Side-chain swaps in an antibody against CyaY

An arginine on a surface loop sat at the heart of this site, within reach of both antibody chains. It belonged to the bacterial iron donor protein CyaY, and the binder was an antibody Fv. Every structure and binding effect described here was computed, and none was measured.

The target sequence: MMDEARYNQLVAAVFKRMLAAADAIDPDVLEAESTGDMLTLTARSREKCIVNTQRAVKQIWVAGQGQGIHFGYDEATGTWLDDKGRGLELFRFVAEVVHHISDVDFVYPS

The starting antibody: VH: QVQLVQSGAEVKKPGASVKVSCKAFGYTFTGYYIHWVRQAPGQGLEWVGWIDPATGKTNYAQKFQGRVTMTRDTSISTAYMELSRLRSDDTAVYYCARLNLFFGYEGIWGQGTMVTVSS VL: DIQMTQSPSSVSASVGDRVTIACRASESIDNYLNWYQQRPGKAPQLLIYAASSLHSGVPSRFSGSGSGTDFTLTINSLQPEDFATYYCQQVDRAPFTFGGGTKLEIK

The two are predicted to dock like this:
């Protein structure tokens, strides 16, 4: 199992990248709030996309559109993939939820 | 127009391999997983696996593990499925597809590629 | 692997009829179920996703219901173009297994 220091580093990179994408969007359209363990993206409609840590199992949980999807880190590809082999990638999934709730593109800086 | 276009029909002998191509048009190829599904004549649908074109990551149904290889060439927006050590019960139409899971992504299927395995 | 059991395997019906097709999963798949229509010689086409959501362009005479293990596809007021084979597919986890199909034939 991934150690806590590695997990903290990877999660911090995830939150930093998502916050940077959110910063490019008018907060009246999409507002971002973050703690050490949770990022909440809130649309004008008050619909939310929540990104939350699952430290005990070294996963990230995303809630949005009636879905709750768990993502684990795949070391071979350097990506966060859903835990049921569905072919979901964390950043693309969050971008889809944001697009659905706010009708804007959620673009990640390089 | 969003479209998946597959290579033409193939006839193979038992023990050979086949490689089917699937070219994507009208969307960002690396943004969506490509699934492969097959259908034997007069039979139902069977999921073979998927590939993430962005990373090359694959996931195969256990039945095909060790015989199937899925690859892609992002420079020409094309996915490939290769099935080795063919036998007569591999005779089927092989489809590539952009499947829909949750969000109403456009469910797009290629036209299918008939692979016939006979001695 | 999750087994998908579809019934009936075939049904004969007339234009204007209401038809119900059942699909049962061997384990709970929540609402992660697709329904497809396949006409002879054609690729499958998505009808319903998430058990009950109509895919873009699908007529409202199609509806899906269910969650957990028991699902139905209902076609109200059959039209001539509805005579095809119908498949369910679970998309909760790989391998993404299909039901055995239901052939809908004109009476």

Antibody residues carry H: for the heavy chain or L: for the light, and target residues have no prefix. Numbering runs sequentially along each chain. At the start, CDR-H3 lay against a partly hydrophobic patch around L88 and F93, while CDR-H2 and CDR-L3 met the loop holding that arginine, R86. Each step was made on the running best, initially this design.

The first step swapped Y to E at position H:105, in CDR-H3, where the tyrosine rested against E96. The variant was predicted to bind worse and was dropped. The glutamate found no lasting partner, so losing the ring's contact with the target helix was a likely cause.

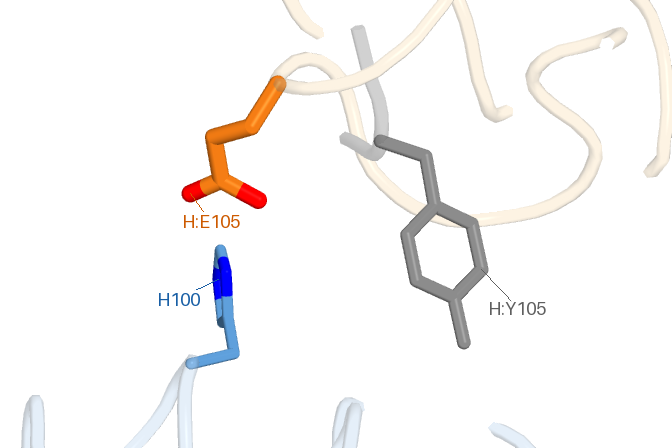
Y to E at position H:105 near H100, with the old binder laid onto the new pose, the old side chain gray, the new one orange and the target blue. In every panel, a dashed line is a polar contact in that particular model; the description keeps to bonds found in a majority of the models.

Next came T to S at position H:55, a CDR-H2 residue touching T77. Computed binding went down, and threonine stayed. Serine still reached T77, but H:N59 lost its hydrogen bond to the G85 backbone. The threonine's methyl group may have helped seat the antibody loop.

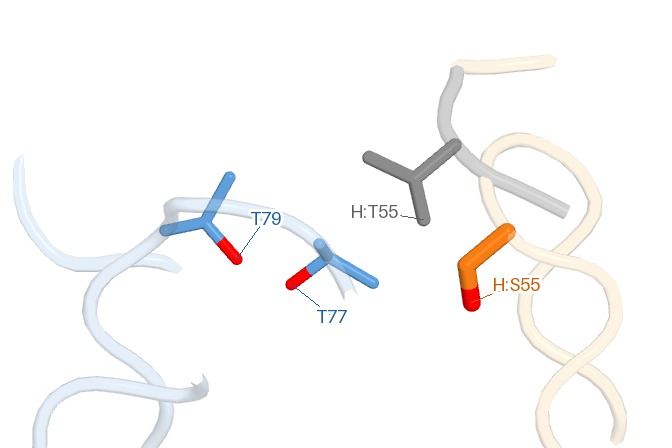
T to S at position H:55, with T77 and T79.

In CDR-L3, D to N at position L:92 replaced an aspartate that formed salt bridges with K84 and R86. Predicted binding was about the same, so the running best stood. Asparagine kept the backbone hydrogen bond to R86 and also bonded to it through its side chain, perhaps making up for the missing charge.

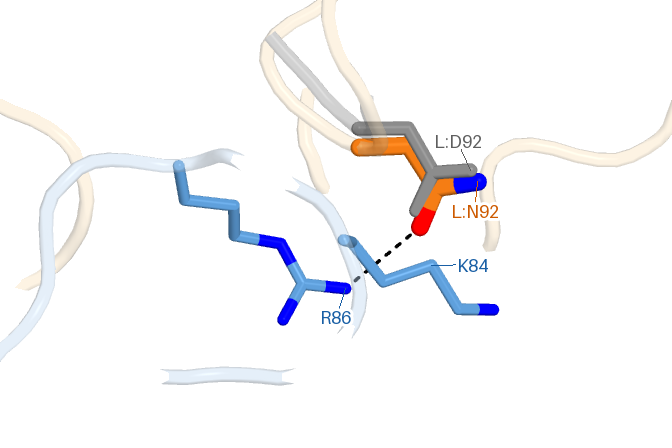
D to N at position L:92, with K84 and R86.

Another aspartate, in CDR-H2, formed a salt bridge with R92, and the swap here was D to Y at position H:52. The predicted effect was strongly negative, and the swap was discarded. The antibody could no longer be placed reliably on the target. Plausibly, a bulky neutral ring could not stand in for the charge pair.

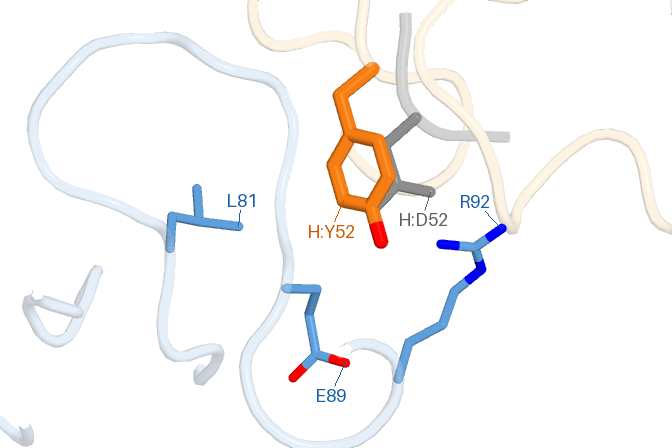
D to Y at position H:52, with L81, E89 and R92.

A to E at position L:94 changed a CDR-L3 residue whose backbone was hydrogen bonded to that of K84. This variant was predicted to bind far worse and was set aside. No trustworthy pose emerged, though such a close approach of backbones may leave little room for a long, charged side chain.

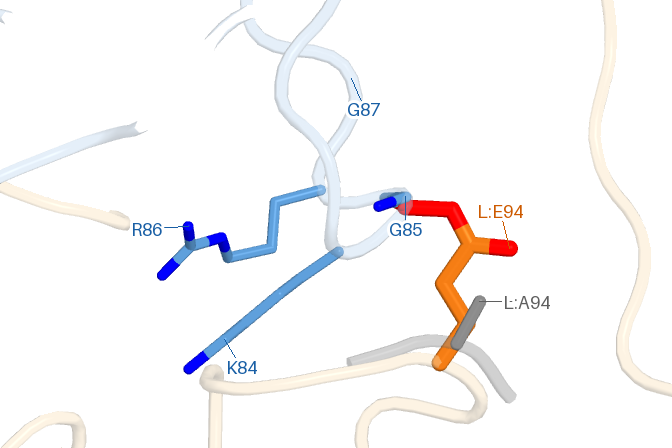
A to E at position L:94, with the loop from K84 to G87.

In CDR-H1, T to W at position H:30 altered a residue that bonded to R92 through its backbone. Computed binding fell, so threonine remained. Tryptophan preserved the hydrogen bond, and the contacts did not explain the decline.

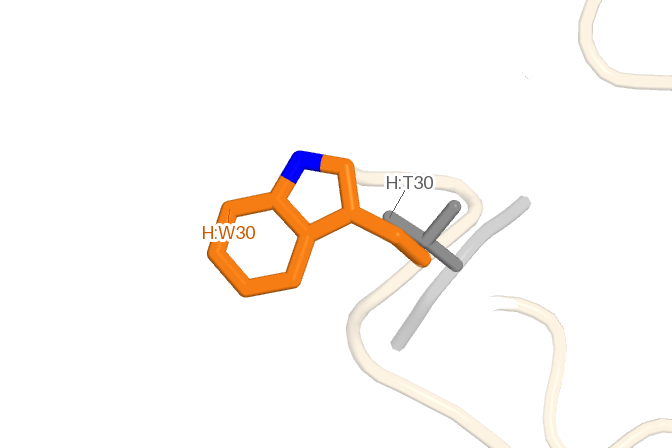
T to W at position H:30, with no target residue near enough to draw.

The following step tried D to E at position H:52, lengthening the acid that paired with R92 by one carbon. Computed binding went down sharply, and aspartate was retained. The complex had no dependable arrangement. Since the charge was unchanged, the reach and orientation of the carboxylate probably mattered as well.

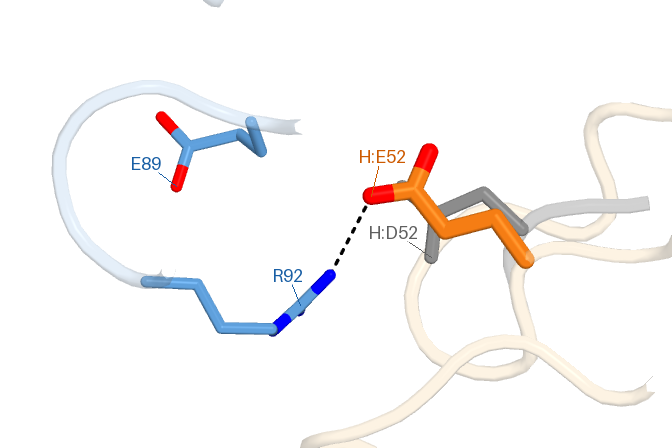
D to E at position H:52, with E89 and R92.

Two CDR-H3 swaps came together, L to I at position H:101 and F to L at position H:102. Both old residues touched R86 and L88, and the phenylalanine also met Q67 and I69. The pair was predicted to bind better and became the running best. H:I101 kept only R86, while H:L102 held Q67, I69 and L88 and traded R86 for F93. Leucine may have fitted the hydrophobic patch more comfortably, but neither swap could be credited alone.

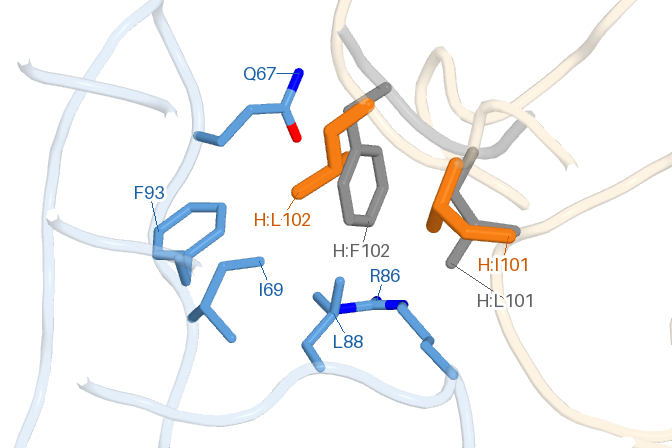
L to I at position H:101 and F to L at position H:102, with Q67, I69, R86, L88 and F93.

In CDR-H2, W to N at position H:50 accompanied D to Q at position H:52. The tryptophan had covered G85 and G87 and bonded to the G85 backbone, while the aspartate paired with R92. The predicted effect was large and negative, and neither was kept. The pose was too uncertain to read. Losing the flat ring over the glycines, the salt bridge, or both could have been responsible.

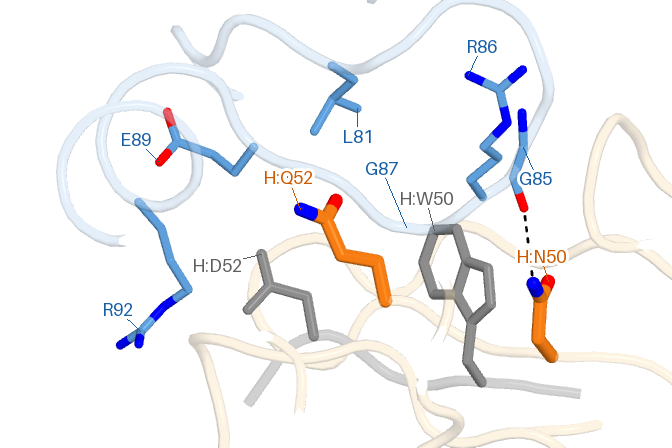
W to N at position H:50 and D to Q at position H:52, with G85, G87, R92 and their neighbours.

D to L at position H:52 was then combined with R to G at position L:93. The first removed the partner of R92, and the second a CDR-L3 arginine lying against the similarly charged K84. The variant was predicted to bind much worse and was dropped. It gave no reliable pose. Any relief of repulsion was apparently outweighed by the lost salt bridge or by a loosened light-chain loop.

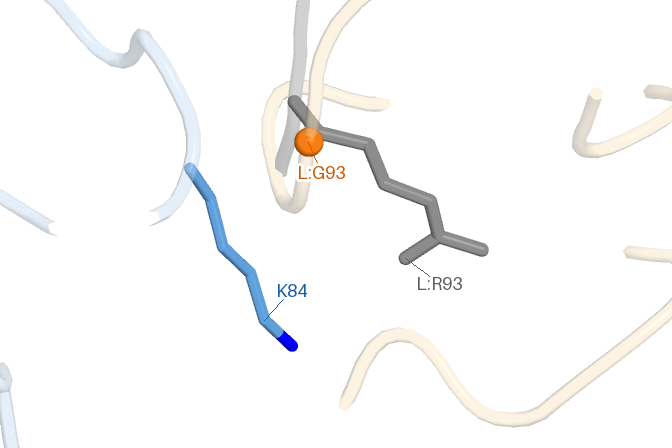
R to G at position L:93, with K84.

A to Q at position L:94 replaced the alanine that bonded to the K84 backbone and now also touched G85. Computed binding went down, leaving alanine in place. Glutamine only grazed those residues, and the backbone bond was gone. Taken with the earlier glutamate, this suggested a problem of size even without a charge.

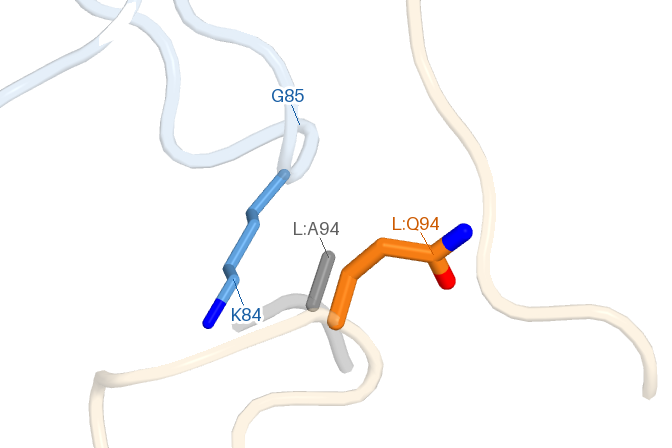
A to Q at position L:94, with K84 and G85.

Back in CDR-H3, F to Y at position H:103 added a hydroxyl to a ring nestled among Q65, F93, E96 and V97. The predicted effect was negative, and phenylalanine stayed. Tyrosine touched Q65 and Q67 but left the helix, possibly because its polar tip was costly to bury beside F93 and V97.

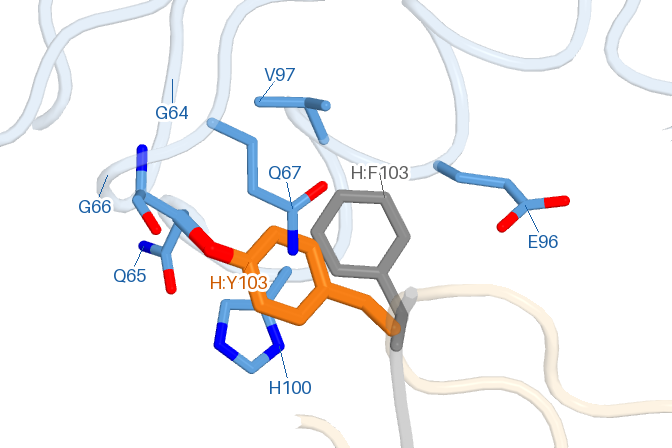
F to Y at position H:103, with G64 through Q67, E96, V97 and H100.

Y to F at position H:33 removed a hydroxyl from the CDR-H1 ring lying on G87. This design was predicted to bind far better and became the running best. Phenylalanine lay on G87 too, so the contacts offered no explanation. One possibility was that the hydroxyl had been shielded from water without a good hydrogen-bond partner.

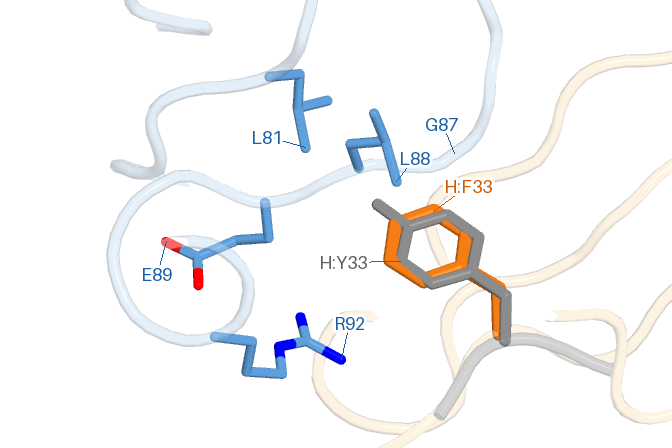
Y to F at position H:33, with L81, G87, L88, E89 and R92.

The next step joined T to I at position H:55 with Y to K at position H:105. The threonine touched T77, and the tyrosine by now only brushed E96. Computed binding dropped steeply, and both swaps were discarded. Isoleucine reached T77 and T79, and lysine hydrogen bonded to target H99, but H:L102 lost I69. CDR-H3 may have shifted unfavorably, although the two effects could not be separated.

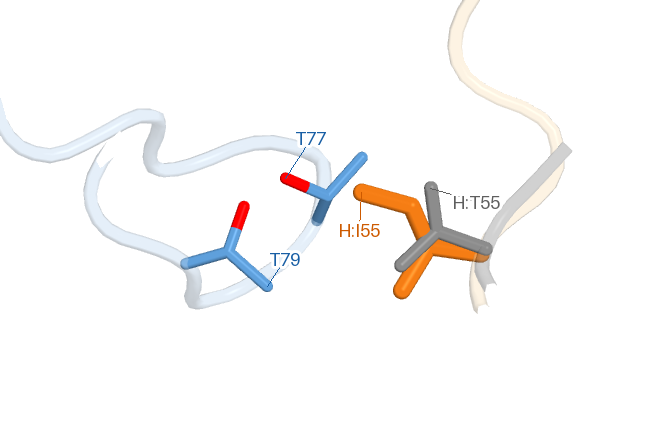
T to I at position H:55, with T77 and T79.

In CDR-L2, S to N at position L:53 changed a residue with no persistent target contact. The predicted effect was roughly neutral, and serine remained. Asparagine also stayed clear of CyaY, which probably explained the indifference.

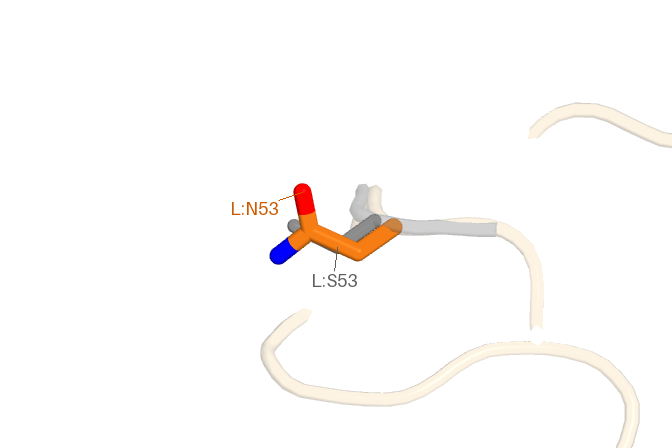
S to N at position L:53, with no target residue close enough to show.

I to Q at position H:101 put a polar side chain where isoleucine leaned on R86. Computed binding hardly moved, and isoleucine was kept. Glutamine had no stable contact, and H:L102 slipped off I69, suggesting that neither contact contributed much in this pose.

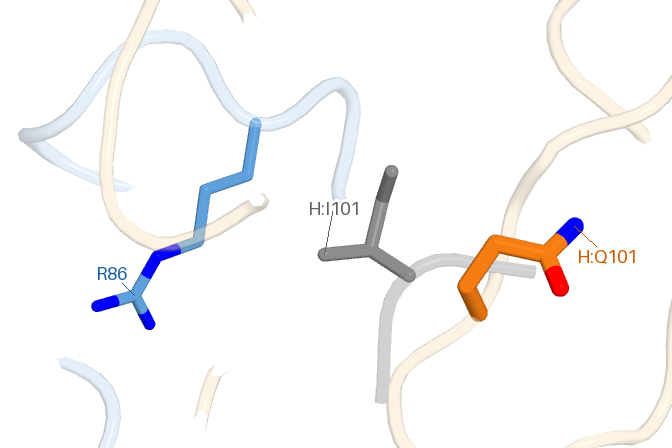
I to Q at position H:101, with R86.

F to Y at position L:96 modified a CDR-L3 ring resting against R86. The variant was predicted to bind about as well and was not adopted. Tyrosine kept that contact and bonded to the R86 backbone, while H:F33 gained L88. The new bond may only have repaid the cost of taking the hydroxyl out of water.

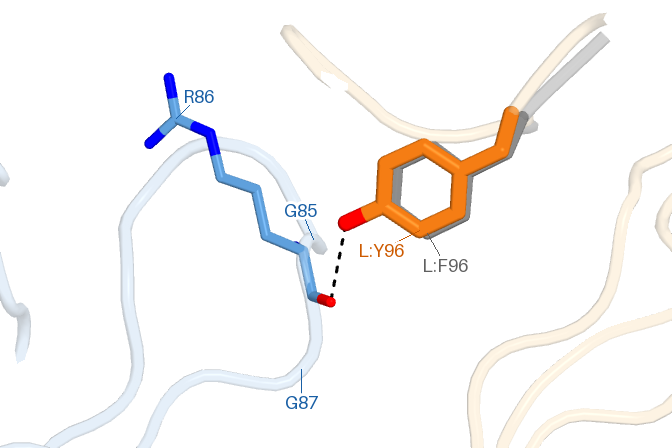
F to Y at position L:96, with G85, R86 and G87.

E to F at position H:106 replaced a CDR-H3 glutamate that had no regular contact with CyaY. The predicted effect was positive, making this the running best. Phenylalanine did not settle on the target either, but its neighbours rearranged. H:I101 gained R92, F93 and E96, while H:L102 stopped packing against Q67 and I69, and H:F103 left Q65. The swap probably acted indirectly, shifting the loop toward the helix.

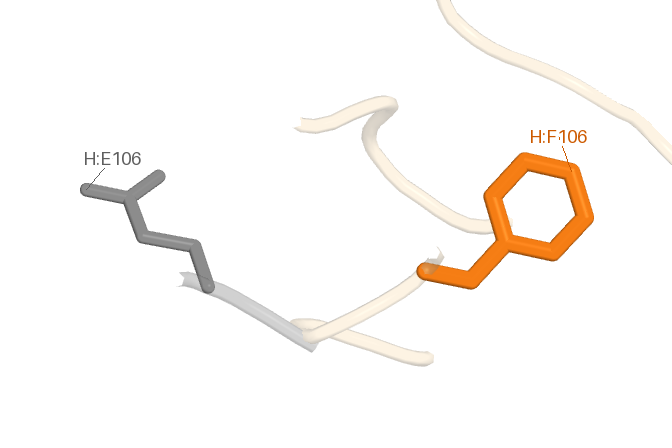
E to F at position H:106, with the old binder laid onto the new pose and no target residue near enough to draw.

That design was the best overall. It carried H:F33, H:I101, H:L102 and H:F106, had a confidently modelled interface, and was predicted to bind far better than the start.

Its sequence: VH: QVQLVQSGAEVKKPGASVKVSCKAFGYTFTGYFIHWVRQAPGQGLEWVGWIDPATGKTNYAQKFQGRVTMTRDTSISTAYMELSRLRSDDTAVYYCARLNILFGYFGIWGQGTMVTVSS VL: DIQMTQSPSSVSASVGDRVTIACRASESIDNYLNWYQQRPGKAPQLLIYAASSLHSGVPSRFSGSGSGTDFTLTINSLQPEDFATYYCQQVDRAPFTFGGGTKLEIK

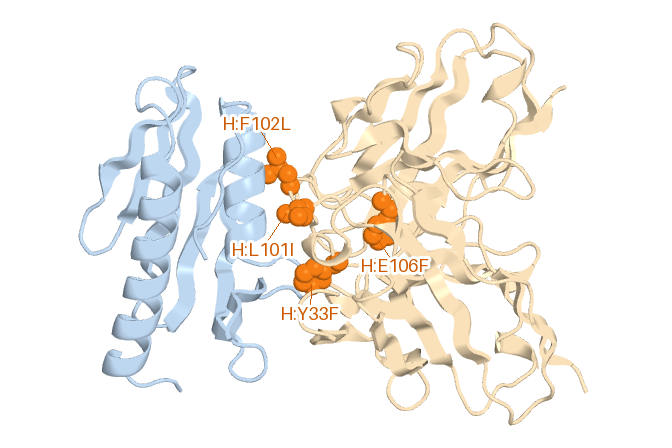
The final complex, with CyaY pale blue, the antibody pale orange and the side chains that differ from the start as orange spheres.

The predictions favored a binder that held both the loop from K84 to G87 and the helix beginning at R92. The clearest preference was a short acid at H:52 facing R92, since every variant lacking that aspartate, even the glutamate, was predicted to bind far worse. Over the loop's glycines, the favored design placed flat rings, phenylalanine at H:33 and tryptophan at H:50, though the latter was never changed alone. Small alanine suited L:94, while beside R86, L:92 accepted aspartate or asparagine and L:96 phenylalanine or tyrosine.

Toward the helix, the predictions favored a hydrophobic CDR-H3, with isoleucine and leucine together at H:101 and H:102 and phenylalanine at H:103 and H:106, although H:101 tolerated glutamine in an earlier pose. They argued against ring hydroxyls at H:33 and H:103, long polar side chains at L:94, tryptophan at H:30, and giving up the threonine at H:55 or the tyrosine at H:105.